# Minibinder edits against a FeoA-like domain

The binder covered a surface made of an exposed strand, a loop rich in aromatic residues and prolines, and an arginine-bearing patch beside the helices. It belonged to a ferrous iron transporter FeoA-like domain-containing protein from Lactobacillaceae.

Target sequence: MQLLSDNAYRSQFTVRTMDQIDELTTRQLHNLGIQTGSLINVVRFYPFHGPVVIQVDQQRIALRYRIYQQLVGGH

Starting 71-residue minibinder: PPSYYSEEELKELKEKYSKILGGKYDVSPYVDENGRLFLPTVPENLDAVKFQPSTTVDLENPEEIRKLINQ

Predicted starting complex, target first:
């Protein structure tokens, strides 16, 4: 029934791939401990596609909404 | 539904602070459970940063706004 919008608003997911993310951003994410296989918990969405605050292990990270979309969508 | 600010008011604040900050931050104002207005800040030249108290700004505290503008 509702499969098309799940990726846009998932509150918990595992990073399946980072192949769609550019090299500089991938390096930033790796330095913060985010890699393929990381379990992401979303702590906060801001309105108007503002930054997304996530938790990975014991760390909170603010992501641009575009980067969150790339992580949750597997591209 | 949020009772403190309309969706239109939040959009106007986003446009206002986006201009004031010169496009340096991805801004999206939000209201906490006490009705206080905050601005999340992620610099436009970074796609991910550690989330710390300094990644949100109290829009009712002009000193916090001034610090954000002076990078």
């Amino acid at each position: 029934m509702q499969l098309l919008s799940d990726n846009a608003y998932r509150s918990q997911f595992t990073v399946r791939t980072m192949d769609q993310i550019d090299e500089l951003t991938t390096r930033q994410l790796h330095n913060l401990g985010i890699q393929t296989g990381s379990l992401i918990n979303v702590v906060r969405f801001y309105p108007f596609h503002g930054p997304v605050v996530i938790q990975v292990d014991q760390q909170r990270i603010a992501l641009r909404y575009r980067i969150y979309q790339q992580l949750v969508g597997g591209h | 539904p949020p009772s403190y600010y309309s969706e239109e008011e939040l959009k106007e604040l986003k446009e206002k602070y986006s201009k004031i900050l010169g496009g340096k931050y991805d801004v999206s104002p939000y209201v906490d459970e006490n009705g206080r207005l905050f601005l999340p800040t992620v610099p436009e030249n970074l796609d991910a940063v550690k989330f710390q108290p300094s990644t949100t700004v109290d829009l009712e505290n002009p000193e916090e706004i001034r610090k954000l503008i002076n990078q």

All structures and outcomes here were computed, and none was tested by experiment.

In the starting model, binder Val49 and Phe51 paired their backbones with target Ala62 and Arg60. The binder's first helix rested against target Phe48, its first two strands covered target Tyr46 and Pro51, and the following loop met target Arg64. Each candidate was built from and compared with the baseline, the best design up to that point.

## 1. Positions 44 and 55

Changing glutamate 44 to leucine and threonine 55 to phenylalanine gave a poorer predicted binder. Binder Glu44 had held target Arg64 through a salt bridge and a backbone hydrogen bond, while binder Thr55 had no consistent partner. The candidate could not be placed reliably on the target, so neither edit could be singled out.

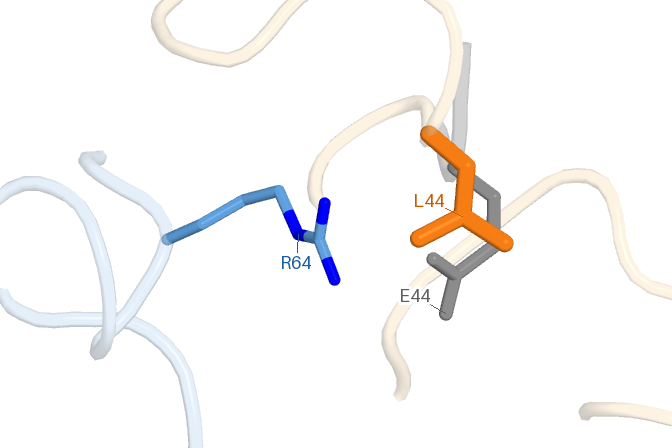
Glutamate 44 to leucine beside target Arg64, with the old side chain in gray, the new one in orange and the target residue in blue. In every panel, a dashed line is a polar contact in that particular model; some don't hold up in repeat predictions, and the text doesn't count them.

## 2. Position 40

With proline 40 to isoleucine, computed binding went up sharply. Both side chains lay against target Tyr46 and Pro51, but isoleucine suits a strand better than proline, and its branched hydrocarbon may have fitted those rings more closely. Among the changes elsewhere, binder Val31 gained a backbone hydrogen bond to target Arg44, and binder Asp47 lost its salt bridge to target Arg64. This candidate became the baseline.

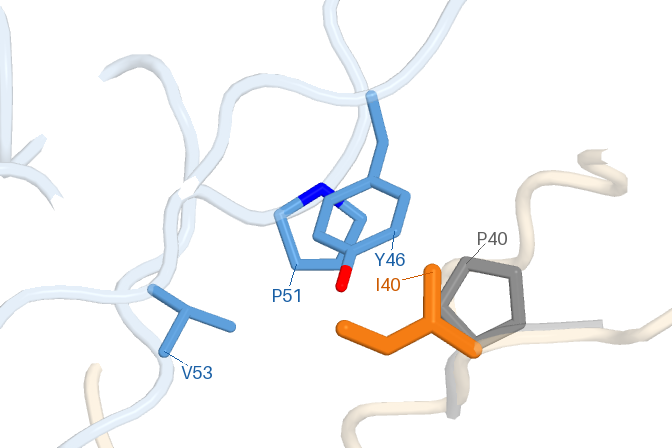
Proline 40 to isoleucine, with target Tyr46, Pro51 and Val53.

## 3. Positions 40 and 44

Reverting isoleucine 40 to proline while changing glutamate 44 to methionine ranked far worse. The edits removed both the isoleucine that covered target Tyr46 and Pro51 and a charge that paired with target Arg64, and no dependable binding position emerged. Undoing the earlier gain probably explained much of the drop, although the methionine's share was unknown.

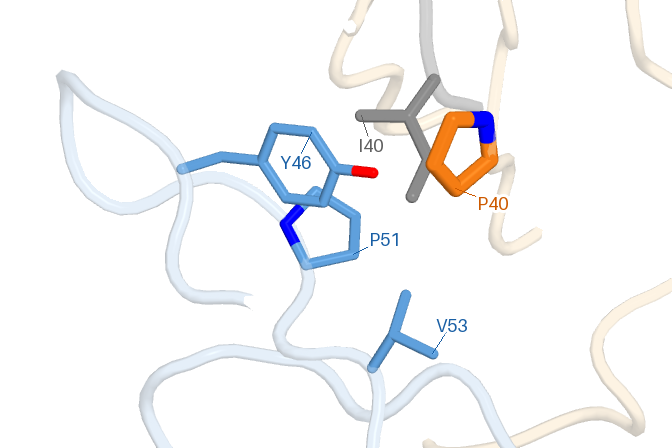
Isoleucine 40 to proline, near target Tyr46, Pro51 and Val53.

## 4. Position 30

The single edit of tyrosine 30 to isoleucine made a much poorer predicted binder. The tyrosine had spanned target Arg44 and Tyr46, whereas isoleucine reached only the latter. Hydrogen bonds from binder Ser28 to target Pro47 and from binder Val31 to target Arg44 also disappeared. A flat ring can lie along an arginine, which the shorter, branched side chain apparently could not do here.

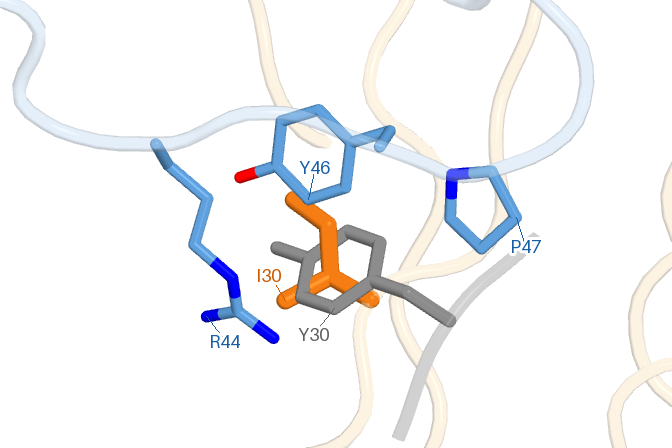
Tyrosine 30 to isoleucine, with target Arg44, Tyr46 and Pro47.

## 5. Positions 14 and 50

Lysine 14 to tyrosine, combined with lysine 50 to arginine, ranked worse. Binder Tyr14 kept the contact with target Phe48 and added a hydrogen bond to its backbone. Binder Arg50 leaned on target Leu32 and hydrogen-bonded to target Gln59, both of which the lysine had only grazed. Losses elsewhere, including binder Tyr30's contact with target Tyr46, may have outweighed these additions.

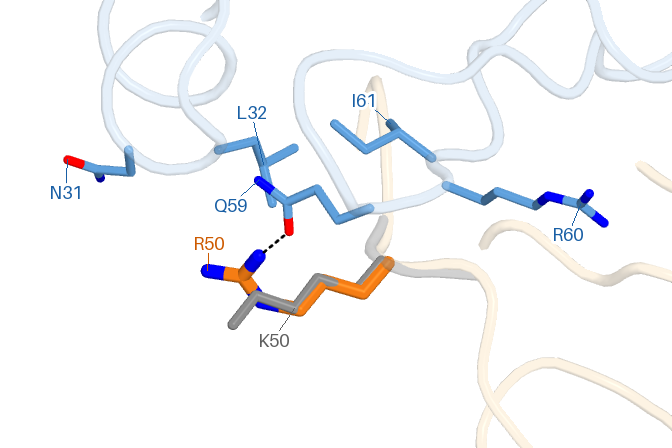
Lysine 50 to arginine, among target Asn31, Leu32, Gln59, Arg60 and Ile61.

## 6. Position 30

When the edit was tyrosine 30 to threonine, computed binding went down steeply. Like isoleucine, threonine still met target Tyr46 but not target Arg44, and binder Lys14 also came away from target Phe48. Since a polar and a nonpolar replacement shared the loss at the arginine, the ring's reach and shape were the likely missing features.

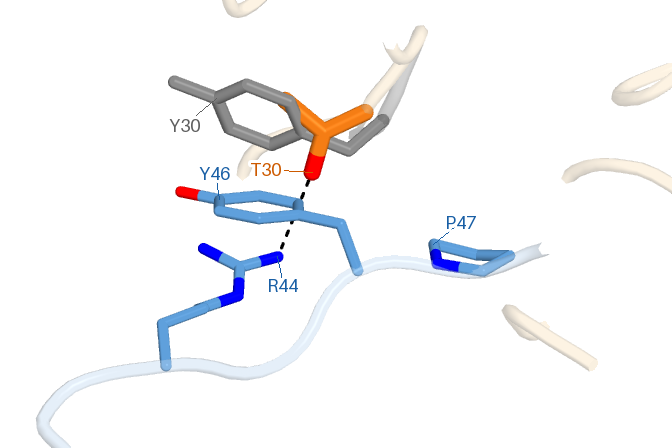
Tyrosine 30 to threonine, beside target Arg44, Tyr46 and Pro47.

## 7. Positions 10 and 47

The candidate carrying leucine 10 to isoleucine and aspartate 47 to tyrosine was a poorer predicted binder. Binder Ile10 still touched target Phe48, but binder Lys11 and Lys14 no longer did. Binder Tyr47 retained the backbone hydrogen bonds while giving up the hydrogen bond to target Thr25 and the salt bridge to target Arg66. Either edit could have been responsible.

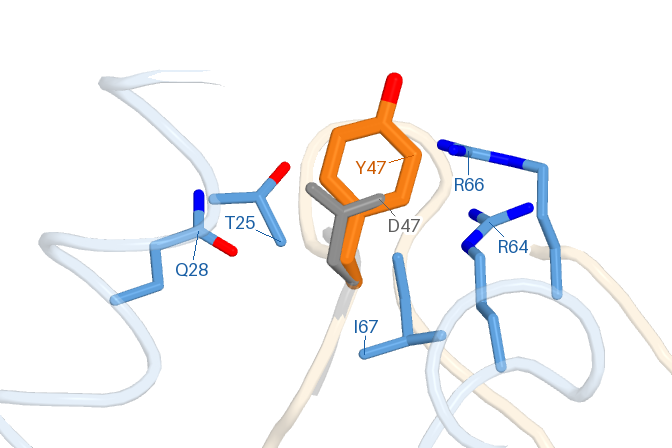
Aspartate 47 to tyrosine, with target Thr25, Gln28, Arg64, Arg66 and Ile67.

## 8. Positions 29 and 47

Together, proline 29 to tryptophan and aspartate 47 to lysine ranked far worse. Binder Pro29 had only skimmed target Pro47, while binder Asp47 had paired with target Arg66. A lysine could have been repelled by the target's arginines, and the bulky tryptophan could have disturbed the binder's first strand. Without a trustworthy model of the complex, both explanations remained guesses.

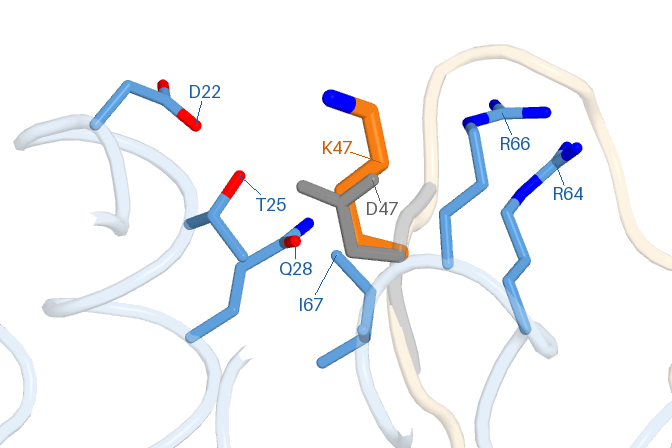
Aspartate 47 to lysine, near target residues including Thr25, Arg64 and Arg66.

## 9. Position 47

Aspartate 47 to serine left computed binding about level. Serine preserved the hydrogen bond to target Thr25, the packing against target Thr25 and Ile67, and the backbone bonds to target Gln28 and Arg64. The salt bridge to target Arg66 was gone and so seemed dispensable, though a new contact between binder Ala48 and target Leu63 may have compensated. The baseline kept its aspartate.

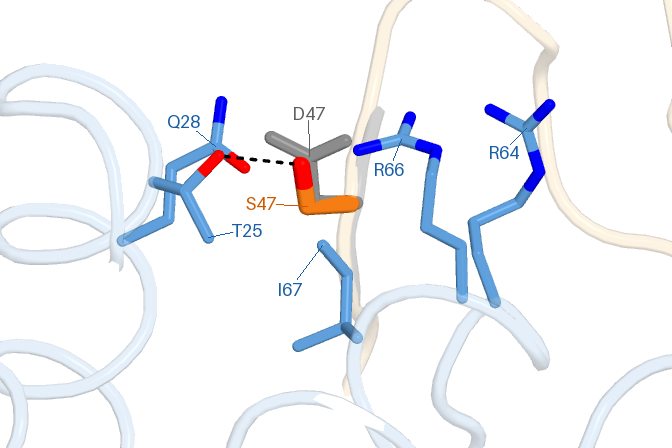
Aspartate 47 to serine, among target Thr25, Gln28, Arg64, Arg66 and Ile67.

## 10. Position 46

Changing leucine 46 to glutamate made little difference to the ranking. The leucine had brushed target Gln28 and Arg64, and the glutamate bonded to that arginine through its backbone, without forming a salt bridge. Binder Val31 meanwhile lost its bond to target Arg44. The side chain appeared to matter little, and the edit was not kept.

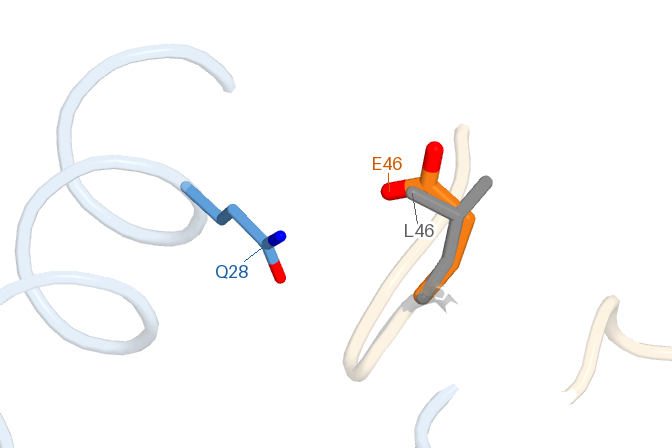
Leucine 46 to glutamate, beside target Gln28.

## 11. Position 52

The candidate with glutamine 52 to lysine ranked about the same as the baseline and did not replace it. Neither residue made lasting contact with the target, which probably explained why the added charge was tolerated. Binder Tyr30 picked up a contact with target Pro47, to no evident benefit.

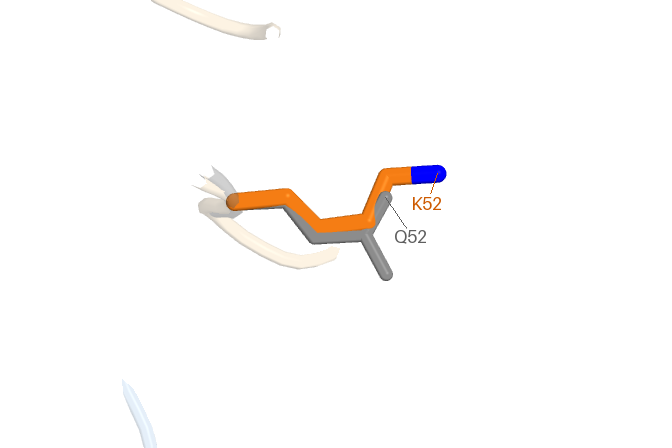
Glutamine 52 to lysine, with no target residue near enough to be drawn.

## 12. Positions 28 and 44

Pairing serine 28 to leucine with glutamate 44 to tyrosine produced a far poorer predicted binder. Binder Leu28 traded a hydrogen bond to the backbone of target Pro47 for packing against target Tyr46 and Pro51, and binder Tyr44 hardly reached target Arg64. The whole binder shifted, taking its Glu7, Leu10 and Lys11 off target Phe48. Added bulk at either position may have forced the move.

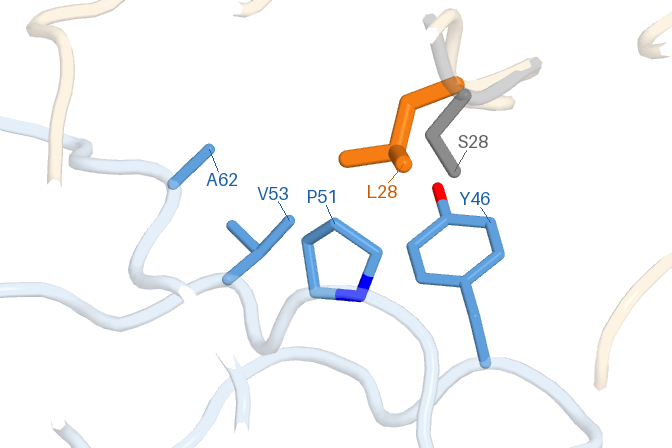
Serine 28 to leucine near target Tyr46, Pro51, Val53 and Ala62, with the old binder overlaid on the new pose.

## 13. Positions 44 and 47

With glutamate 44 to leucine and aspartate 47 to serine, computed binding went up, and this candidate became the baseline. Both positions gave up salt bridges but kept their backbone bonds to target Arg64. Binder Ser47 still hydrogen-bonded to target Thr25, and binder Ala48 settled against target Leu63.

Serine alone had been neutral, so the leucine apparently contributed, by itself or in concert with it, although the contacts did not show how. The same leucine had appeared in the poorer candidate 1, alongside binder Pro40, Asp47 and Phe55, which suggested that its company mattered.

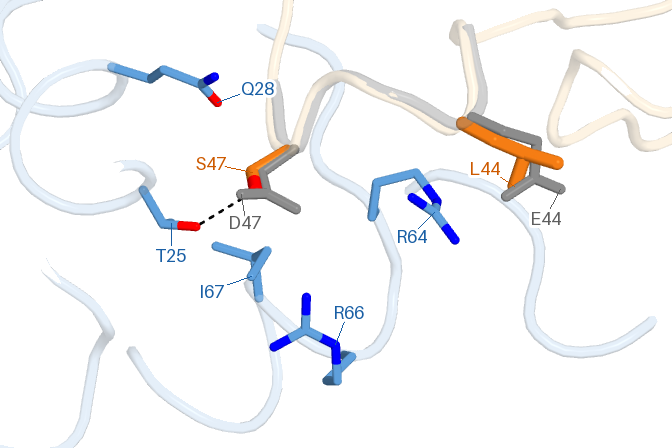
Aspartate 47 to serine and glutamate 44 to leucine, with target Thr25, Gln28, Arg64, Arg66 and Ile67.

## 14. Positions 30 and 47

Tyrosine 30 to phenylalanine plus serine 47 to asparagine yielded a comparable predicted binder. Phenylalanine still covered target Arg44 and Tyr46, consistent with the ring mattering more than the hydroxyl. Asparagine added hydrogen bonds to target Arg64 and Arg66, while binder Ala48 lost touch with target Leu63. Opposing effects could have cancelled, and neither edit was carried forward.

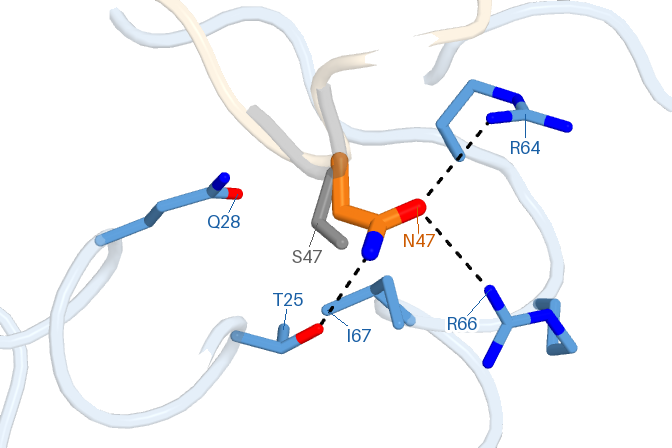
Serine 47 to asparagine, near target Thr25, Gln28, Arg64, Arg66 and Ile67.

## 15. Positions 45 and 46

After asparagine 45 to methionine and leucine 46 to methionine, the ranking hardly moved. Binder position 45 stayed at the fringe of target Gln28, and binder Met46 bonded to target Arg64 through its backbone, as glutamate had there. Neither methionine seemed to find a surface to bury itself against, and the baseline stood.

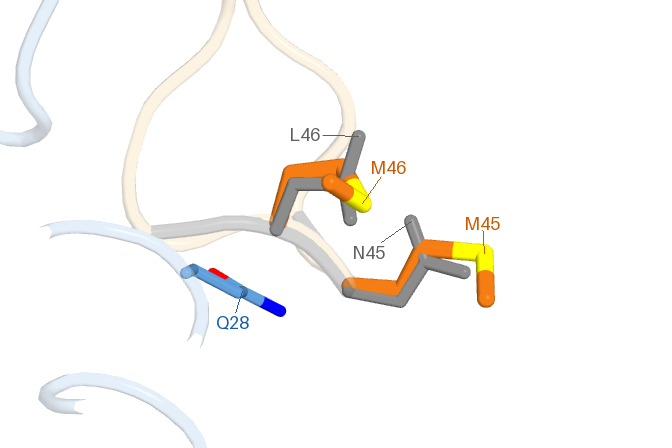
Leucine 46 to methionine and asparagine 45 to methionine, beside target Gln28.

## 16. Positions 32 and 55

Aspartate 32 to tryptophan with threonine 55 to valine ranked worse. The tryptophan made glancing contact with target Arg44, where the aspartate had no regular partner, and the valine lost the threonine's faint touch on target Ala62. These marginal changes did not explain the decline.

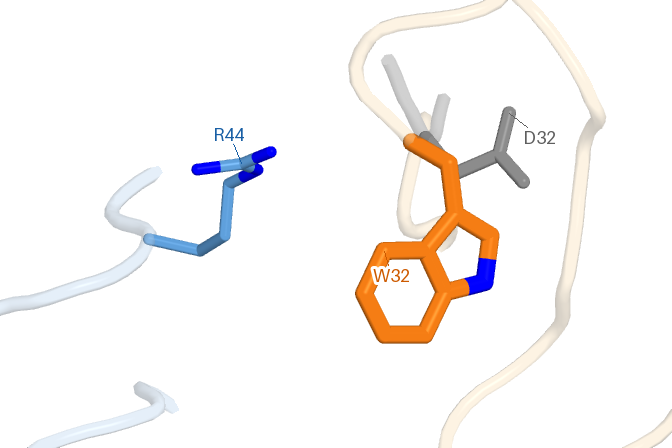
Aspartate 32 to tryptophan near target Arg44, with the old binder overlaid on the new pose.

## What the predictions favored

Candidate 13 was the best design overall, ranking far better than the start with a confidently predicted interface. It carried proline 40 to isoleucine, glutamate 44 to leucine and aspartate 47 to serine.

Final sequence: PPSYYSEEELKELKEKYSKILGGKYDVSPYVDENGRLFLITVPLNLSAVKFQPSTTVDLENPEEIRKLINQ

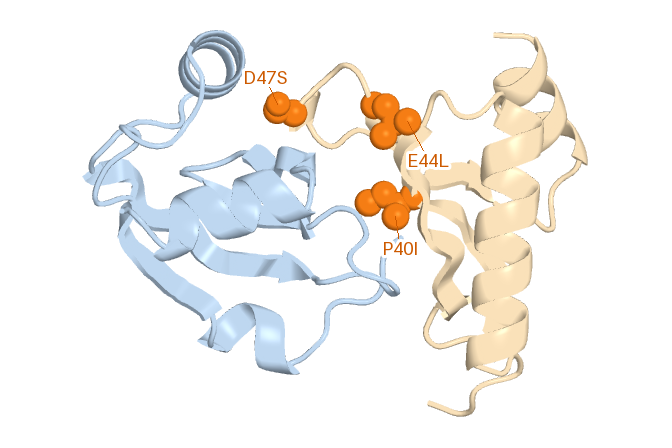
The final complex, with the target in pale blue, the binder in pale orange and the side chains that differ from the start as orange spheres.

The predictions favored a binder whose strands covered target Arg44, Tyr46 and Pro51, with a branched hydrophobic isoleucine at binder position 40 and an aromatic ring at position 30. In the binder loop facing target Arg64, backbone hydrogen bonds seemed more important than salt bridges. The preferred pairing there was leucine at 44 with a small polar residue at 47 that could hydrogen-bond to target Thr25.

The best design also retained its first helix against target Phe48, the salt bridge from binder Asp26 to target Arg64, the hydrogen bond from binder Ser28 to target Pro47, and backbone pairing through binder Val49 and Phe51, although none was tested in isolation. Binder positions 45, 46 and 52 tolerated the replacements tried.

The clearest things to avoid in the binder were proline at 40 and short, branched side chains at 30. Leucine at 28, tyrosine at 44, and tyrosine or lysine at 47 were also suspect, but each appeared only alongside another edit.